# Fitting a nanobody to a RidA family protein

How does a binder grip a mostly nonpolar surface that also carries a negative charge? It has to cover exposed rings with side chains of a suitable shape, while giving a carboxylate partners to make up for displaced water. That is the problem posed by this site on a RidA family protein from Actinomycetes. Every structure and binding outcome described here is computed, and none has been measured.

Target sequence: MVSTSHNPADTQPPAPGFAHATSATGSRIIHISGQVGTDASGRVVAGGLAAQTTQALLNLGRALEAAGGKAADLVSVRFYVVDWDPSKFEALGAAGAAARVHYEFPETAVTLVGVAALFTPEHLIEIEGVAVAD

Starting nanobody: DVQLQASGGGSVQAGGSLRLSCVASQNVSRFLILGWYRQVPGSQRERVALIILDKITYAGSVEGRFTISRDNAKNSIYLQMNNLKPEDSAVYYCRAIALGDYWGQGTQVTVSS

Co-folded model of the target and the binder:
């Protein structure tokens, strides 16, 4: 399934990597619970925000596959980052590049917000998503 | 989808100047972080100068000697390097970050003592 990006001509163009809106046609909507930087053994990965973001993106891809979807089916993502500041985009960018080795996520609708804390204090980021598949 | 083309490197004597350029295939005003990094063989890439939204930061070793800037009309970022030292010799890479992370191919700077 291929999603379509939509950016109104009379609004600020989106930063590369997201669209103001995405749409897709398919028979199933897949909701992916927030993923955190925890590996298969249940441990929070070392290496700070970049490493945790990489692992969370890998976990997102795995959850999407378990639901019968593919990376390309992703239509929206939401990032929750503890103590956000714009310099942290450096870590998120590096993580996105690392995760693309395994999952080539498309351009999606995106929300990013800073939070005071996540459910587990060791986690620095949580990522949820929505996909549309057949 | 986003390509960055770095240029302006070369050989120069210590105390000299060079200006690096990086041309993007998309408008540079759309990126959240724009910057220059450098790498000496056998080492990791190190941050040199960044524009984070409106804020500019420099590595301590280059502050006062290097100036990063951008020209949105030309889809370009620049690094003016003054009072160059042999330890500034490296491959310089431009980088642009939004939700994607994009690197230029690098341009070599060689400073002779």
């Amino acid at each position: 399934m291929v999603s379509t990006s939509h950016n109104p001509a009379d609004t600020q163009p989106p930063a590369p990597g997201f669209a103001h809106a995405t749409s897709a046609t398919g028979s199933r909507i897949i909701h992916i619970s927030g993923q955190v930087g925890t590996d298969a053994s249940g441990r929070v990965v070392a290496g700070g925000l970049a490493a945790q973001t990489t692992q969370a993106l890998l976990n997102l891809g795995r959850a999407l596959e378990a639901a019968g979807g593919k990376a390309a089916d992703l239509v929206s993502v939401r990032f929750y980052v503890v103590d956000w500041d714009p310099s942290k985009f450096e870590a998120l960018g590096a993580a996105g590049a690392a995760a693309r080795v395994h999952y080539e996520f498309p351009e999606t609708a995106v929300t990013l917000v800073g939070v005071a804390a996540l459910f587990t204090p060791e986690h620095l980021i949580e990522i949820e998503g929505v996909a549309v598949a057949d | 989808d986003v390509q960055l083309q770095a240029s302006g490197g070369g050989s120069v004597q210590a105390g000299g100047s060079l200006r690096l350029s990086c041309v993007a295939s998309q408008n540079v005003s759309r990126f959240l972080i724009l910057g220059w990094y450098r790498q000496v063989p056998g080492s990791q890439r190190e941050r040199v100068a960044l524009i984070i939204l409106d804020k500019i930061t420099y590595a301590g070793s280059v502050e006062g000697r290097f100036t990063i800037s951008r020209d949105n009309a030309k889809n370009s970022i620049y690094l003016q390097m003054n009072n160059l030292k042999p330890e500034d010799s490296a491959v310089y890479y431009c980088r642009a970050i939004a939700l994607g992370d994009y690197w230029g191919q690098g341009t070599q700077v060689t400073v002779s003592s």

Residues are numbered sequentially along each chain, without an antibody numbering scheme. At the start, the target's Glu90 forms salt bridges with binder Arg47 and Arg95 and a hydrogen bond with binder Tyr37. Its helical neighbour, target Phe89, meets binder Leu32, Ile33 and Ile97. The binding loops CDR1 and CDR3 also reach a target loop around Pro16.

Each step makes replacements in the best design so far, called the reference, and is compared with it.

## Step 1: L50F

Q: What happens when Leu50 in the binder's CDR2 becomes phenylalanine?

A: Predicted affinity is lower, so the starting design remains the reference. Leu50 only grazes target Glu90. A rigid ring might crowd the polar groups around that carboxylate, but the variant cannot be placed reliably on the target, so this is conjecture.

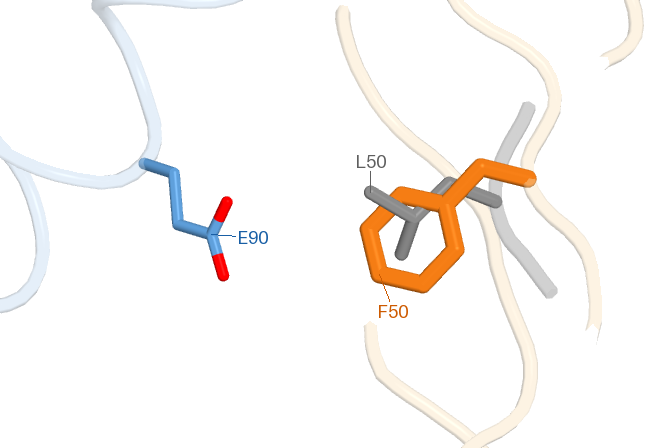
L50F is shown beside target Glu90, with the old side chain in gray, the new one in orange and the target in blue. Here and below, any dashes link polar atoms that lie close in one sampled model; the description keeps to bonds found in a majority of the models.

## Step 2: R30Y+L53I+L99I

Q: What about one replacement in each binding loop: tyrosine at 30 and isoleucines at 53 and 99?

A: This variant is predicted to bind more weakly and is set aside. In the reference, binder Arg30 lies against target Pro13 and Pro16, and binder Leu53 against target Pro86. Binder Leu99 touches target Gly17, Phe18 and Val110. No dependable arrangement emerges for the variant, leaving it unclear which contact suffers.

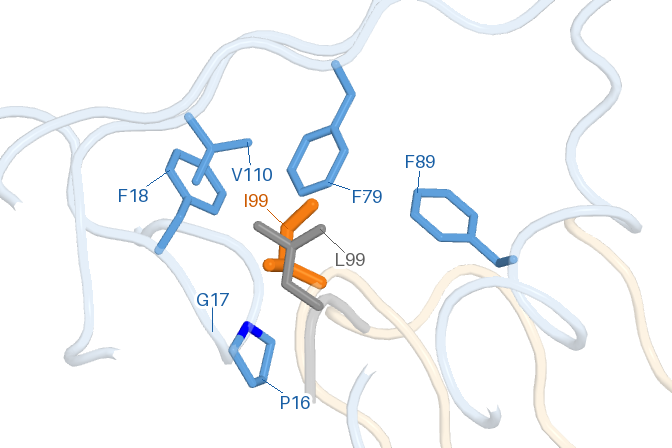
L99I is shown with target Pro16, Gly17, Phe18, Phe79, Phe89 and Val110.

## Step 3: L53I

Q: What does L53I in CDR2 do alone?

A: Predicted affinity is about the same, and the reference keeps leucine. Either isomer rests on target Pro86, and an added contact between binder Leu99 and target Phe89 brings no clear benefit. This suggests that the previous loss involves R30Y, L99I or both.

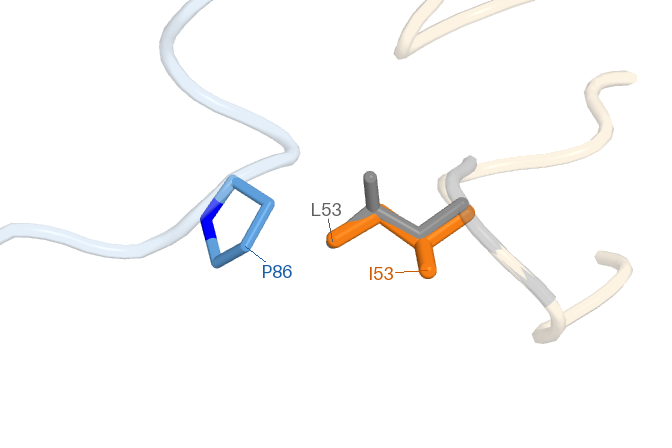
L53I is shown next to target Pro86.

## Step 4: L32F

Q: How does the binder respond to phenylalanine in place of Leu32 in CDR1?

A: Predicted affinity is much higher, and L32F enters the reference. Leucine touches target Phe89, whereas phenylalanine keeps that contact and also reaches target Ala15. The broader ring probably fills nonpolar space between the target's helix and loop. As the only replacement, it earns the credit.

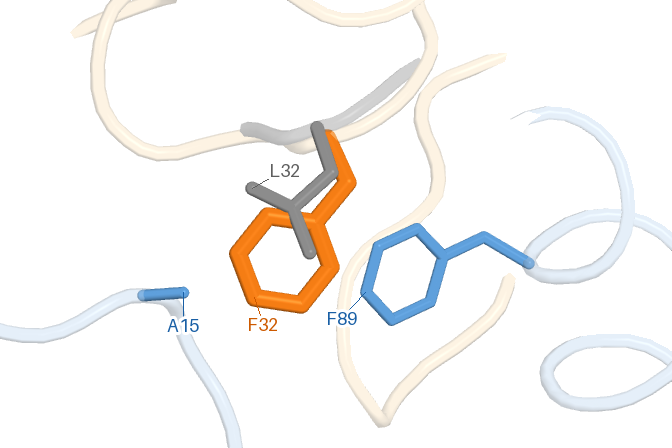
L32F is shown with target Ala15 and Phe89.

## Step 5: L53P+L99S+D101K

Q: Suppose CDR2 takes proline at 53, while CDR3 takes serine at 99 and lysine at 101. What follows?

A: The design is predicted to bind much more weakly, and the reference stands. The replacements remove binder leucines that cover target Pro86, Phe18 and Val110, and reverse a charge beside target Gly93 and Ala94. Lost nonpolar surface, a constrained backbone or the new charge could each matter, and there is no trustworthy model of the complex to distinguish them.

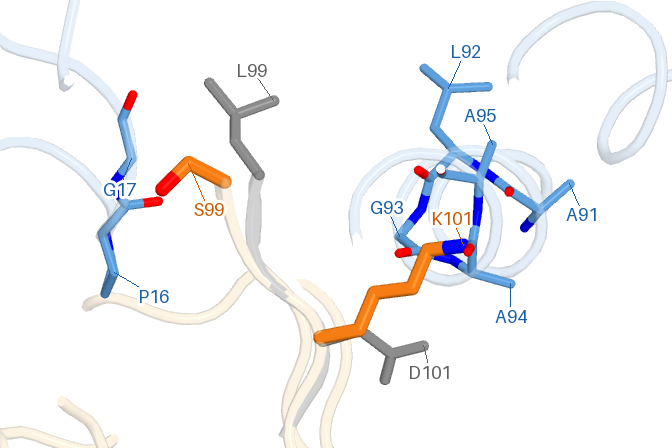
L99S and D101K are laid onto the earlier design's pose, near target Pro16, Gly17, Gly93 and Ala94.

## Step 6: I97V+L99F+G100N

Q: What if CDR3 carries valine at 97, phenylalanine at 99 and asparagine at 100?

A: This nanobody is predicted to bind much more tightly, and all three replacements join Phe32 in the reference. Binder Val97 keeps isoleucine's contact with target Phe89 but no longer touches Glu90. Binder Phe99 gives up leucine's contact with target Gly17 and its backbone hydrogen bond to Pro16. It still meets target Phe18 and Val110, and now sits against Phe79 and Phe89 too.

Where binder Gly100 merely brushes target Pro16, Asn100 hydrogen-bonds to the backbone of target Ala97. Binder Arg95 and Asp101 also gain hydrogen bonds to the target backbone, at Glu90 and Gly93 respectively. The loop plausibly seats a ring among other rings while fastening itself along the helix, though this step cannot divide the credit.

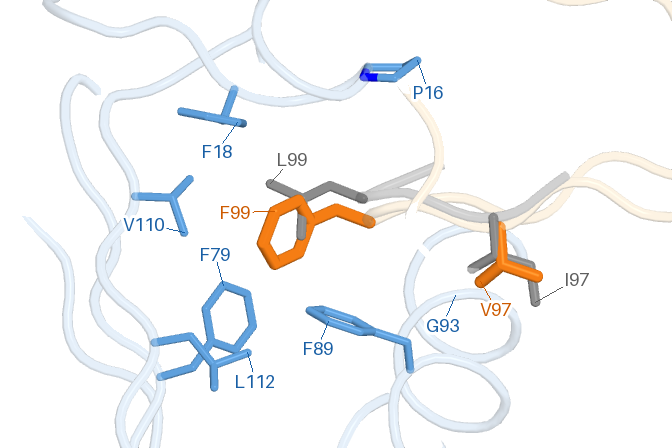
L99F and I97V are shown among target Pro16, Phe18, Phe79, Phe89, Gly93, Val110 and Leu112.

## Step 7: I52L+V97I+A98G

Q: How do leucine at 52, a return to isoleucine at 97 and glycine at 98 fare together?

A: They give much lower predicted affinity and are dropped. Binder Leu52 preserves the contacts with target Pro86 and Ser87. However, binder residue 97 shifts from target Phe89 to Glu90, and binder Gly98 only skims target Pro16, where alanine rests. The hydrogen bonds from binder Asn100 and Asp101 to the helix disappear, suggesting that CDR3 sits differently.

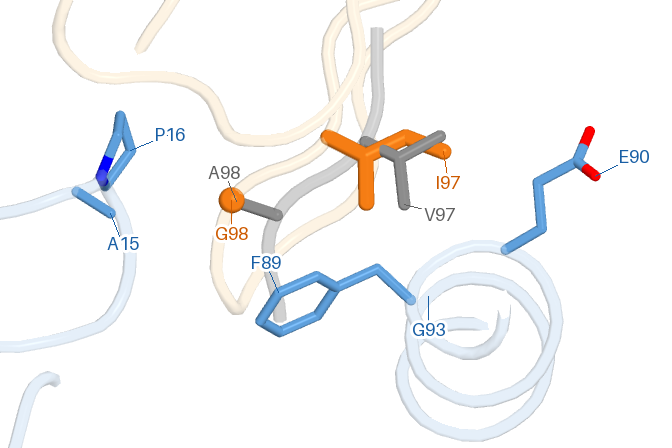
V97I and A98G are shown with target Ala15, Pro16, Phe89, Glu90 and Gly93.

## Step 8: A98L

Q: And if Ala98 in the binder's CDR3 grows into leucine?

A: Predicted affinity is much lower, so alanine stays. Its methyl group lies against target Pro16, in a space that may be too tight for leucine. That remains an inference, because the variant has no reliable bound structure.

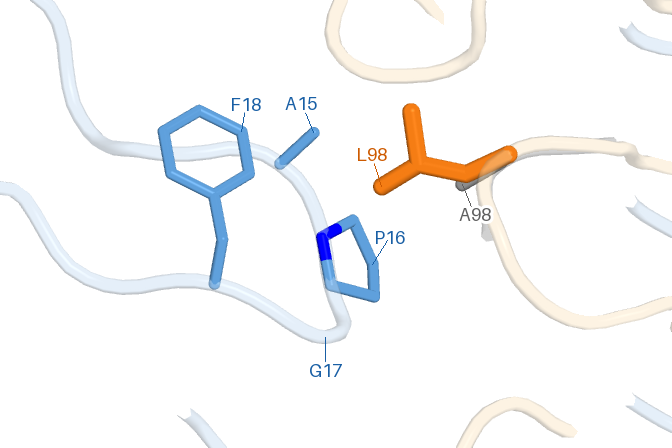
A98L is shown beside target Ala15, Pro16, Gly17 and Phe18.

## Step 9: R30Y

Q: What is the effect of R30Y in CDR1 by itself?

A: The variant is predicted to bind more weakly, and arginine is retained. Binder Arg30 runs along target Pro13 and Pro16 and hydrogen-bonds to the backbone of Pro14. Tyrosine keeps only the Pro13 contact, and binder Asp101 loses its backbone bond to target Gly93. A flexible chain ending in hydrogen-bond donors seems to suit this proline-rich loop better than a stiff ring.

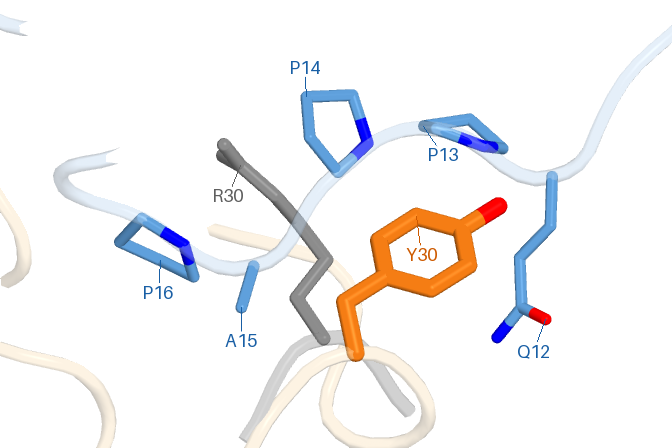
R30Y is shown along the target loop from Gln12 to Pro16.

## Step 10: F31I+F32V+F99T

Q: What comes of exchanging the binder's phenylalanines at 31, 32 and 99 for isoleucine, valine and threonine?

A: Much lower predicted affinity results, leaving the reference unchanged. The original rings cover target Pro16, Ala15 and the aromatic cluster around Phe89. Shorter side chains that branch near the backbone probably cannot reach as far, although their actual placement is unresolved.

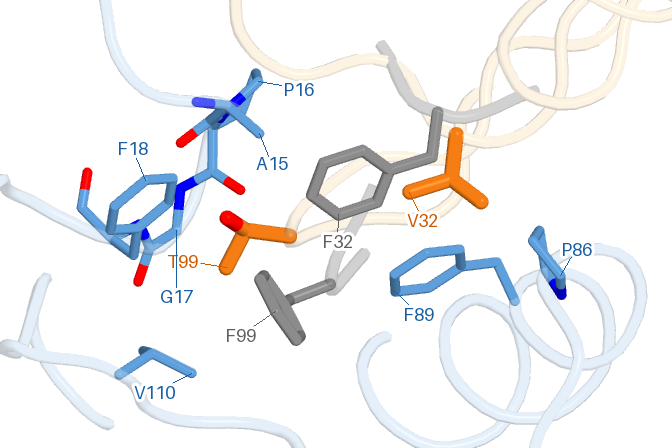
F99T and F32V are overlaid on the earlier design's pose, near target Ala15, Pro16, Phe18, Phe89 and Val110.

## Step 11: F31T+L50F+F99Y

Q: Where do threonine at 31, phenylalanine at 50 and tyrosine at 99 take the design?

A: It is predicted to bind much more weakly, and none is kept. Threonine removes the ring that meets target Pro16, while tyrosine adds a hydroxyl that may be costly to bury near target Phe18 and Phe79. With no convincing complex, and L50F already unfavorable in the starting design, tyrosine cannot be singled out.

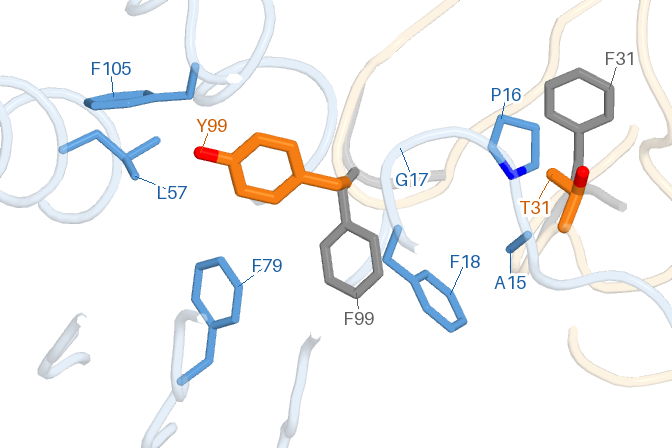
F99Y and F31T are shown with target residues including Pro16, Phe18, Leu57, Phe79 and Phe105.

## Step 12: F99V

Q: How does valine compare with phenylalanine at position 99 of CDR3?

A: Predicted affinity is lower with valine, so Phe99 remains. Binder Val99 loses the contacts with target Phe18, Phe79, Phe89 and Val110, instead touching Gly17 and forming a backbone hydrogen bond with Pro16. Binder Val2 also reaches target Pro16, but binder Asn100 releases target Ala97. The new loop contacts apparently do not make up for leaving the aromatic cluster and losing that bond.

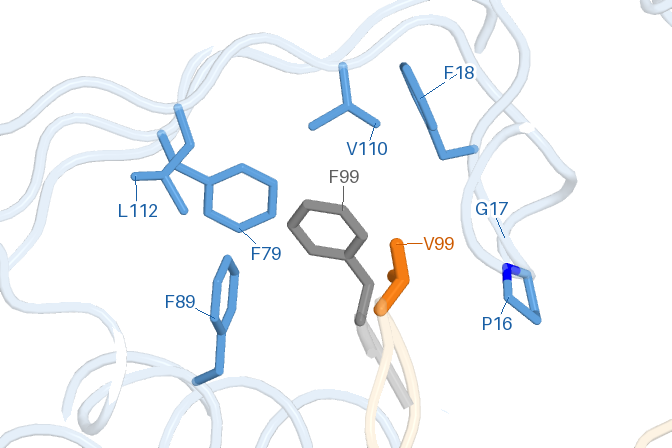
F99V is shown with target Pro16, Gly17, Phe18, Phe79, Phe89, Val110 and Leu112.

## Step 13: S29F+T57D+N100G

Q: What happens with phenylalanine at 29 in CDR1, aspartate at 57 in CDR2 and glycine restored at 100 in CDR3?

A: The combination is predicted to bind much more weakly and is discarded. Unlike serine, binder Phe29 finds target Gln12 and Pro13, while binder position 57 has no lasting contact either way. Binder Gly100 loses the hydrogen bond to target Ala97, binder Asp101 loses its backbone bond to target Gly93, and binder Arg47 fits less closely against target Glu90.

Meanwhile, binder Phe99 gains contact with target Gly17 and a backbone bond to Pro16. As in steps 7 and 12, CDR3 appears to trade the helix for the loop. This hints that Asn100 matters, without isolating it.

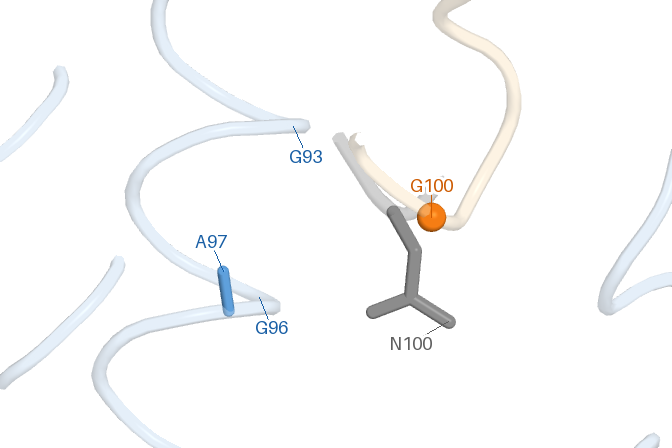
N100G is shown beside target Gly93, Gly96 and Ala97.

## Step 14: F32L+A98G+D101T

Q: What if leucine returns at 32, alongside glycine at 98 and threonine at 101?

A: Predicted affinity is much lower, and the reference holds. The replaced residues touch target Ala15 and Phe89, Pro16, and Gly93, respectively. Undoing the favorable L32F is a likely contributor, but the variant's binding geometry is too uncertain to explain the loss.

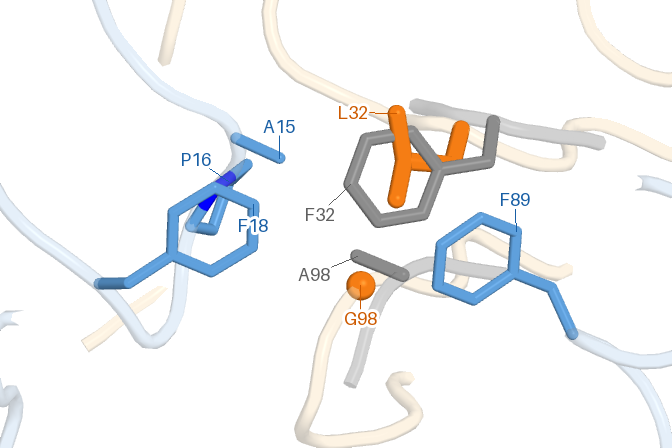
F32L and A98G are shown with target Ala15, Pro16, Phe18 and Phe89.

## Step 15: F31L

Q: How does leucine perform in place of Phe31 in the binder's CDR1?

A: The leucine variant is predicted to bind more weakly, so phenylalanine stays. Both touch target Pro16, but binder Arg30 now loses its contact there. Binder Val2 gains one, and binder Asp1 forms a salt bridge with target Arg100, so the contacts alone do not explain the result. A flat aromatic face may simply match the proline ring better.

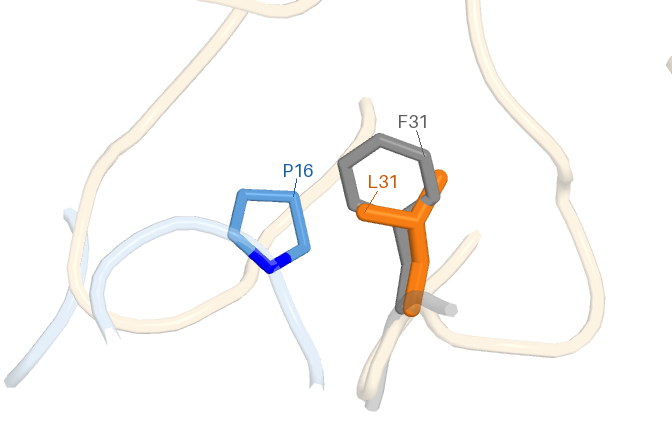
F31L is shown against target Pro16.

## Step 16: F31W+N100K+D101R

Q: What do tryptophan at 31, lysine at 100 and arginine at 101 do together?

A: Predicted affinity is much lower, and they are not adopted. Tryptophan enlarges the ring that meets target Pro16, while long cationic side chains replace the binder residues bonded to target Ala97 and Gly93. Crowding or repulsion near binder Arg95 is possible, but no credible bound arrangement is available to check either idea.

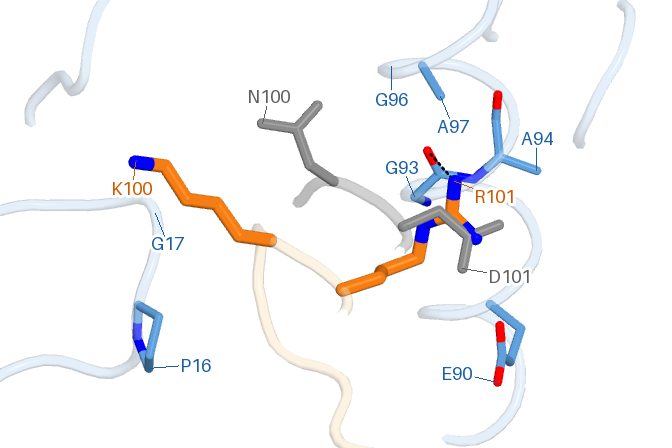
D101R and N100K are shown with target residues including Pro16, Glu90, Gly93, Ala94 and Ala97.

## The resulting design: L32F+I97V+L99F+G100N

The best design is the reference established in step 6. It is predicted to bind much more tightly than the starting nanobody, with moderate confidence in the modelled interface.

Final sequence: DVQLQASGGGSVQAGGSLRLSCVASQNVSRFFILGWYRQVPGSQRERVALIILDKITYAGSVEGRFTISRDNAKNSIYLQMNNLKPEDSAVYYCRAVAFNDYWGQGTQVTVSS

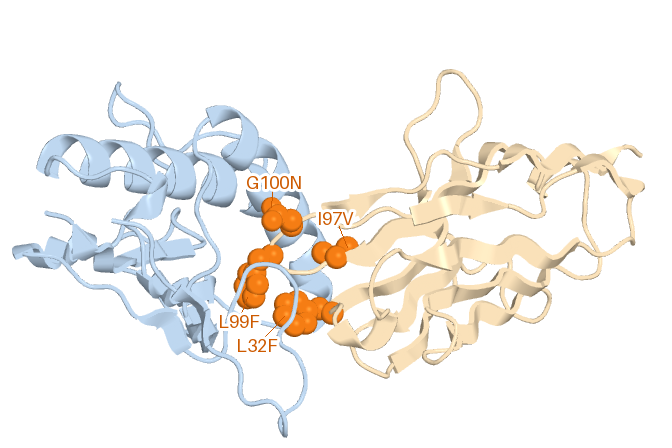
The whole complex shows the target in pale blue and the binder in pale orange, with the side chains of L32F+I97V+L99F+G100N as orange spheres.

## What this target wants from a binder

The predictions favor phenylalanine at binder positions 31, 32 and 99. The first covers target Pro16, the second spans target Ala15 and Phe89, and the third sits among target Phe18, Phe79, Phe89 and Val110. A single replacement supports each choice. Nearby, the favored design has compact nonpolar side chains, Val97 and Ala98, although valine's own contribution is not isolated.

Polar contacts surround these rings. Binder Tyr37, Arg47 and Arg95 partner target Glu90, but are never varied. Arginine is preferred to tyrosine at binder position 30, and the best model has binder Asn100 and Asp101 hydrogen-bonded to the backbone of the target helix.

The predictions argue against phenylalanine at binder position 50, leucine's bulk at 98, and smaller aliphatic side chains in place of the three rings. With less certainty, because the evidence comes from combined replacements, they also discourage glycine at 98 or 100 and positive charges at 100 and 101. Extra contacts with the target loop appear to be a poor trade when CDR3 loosens its hold on the helix.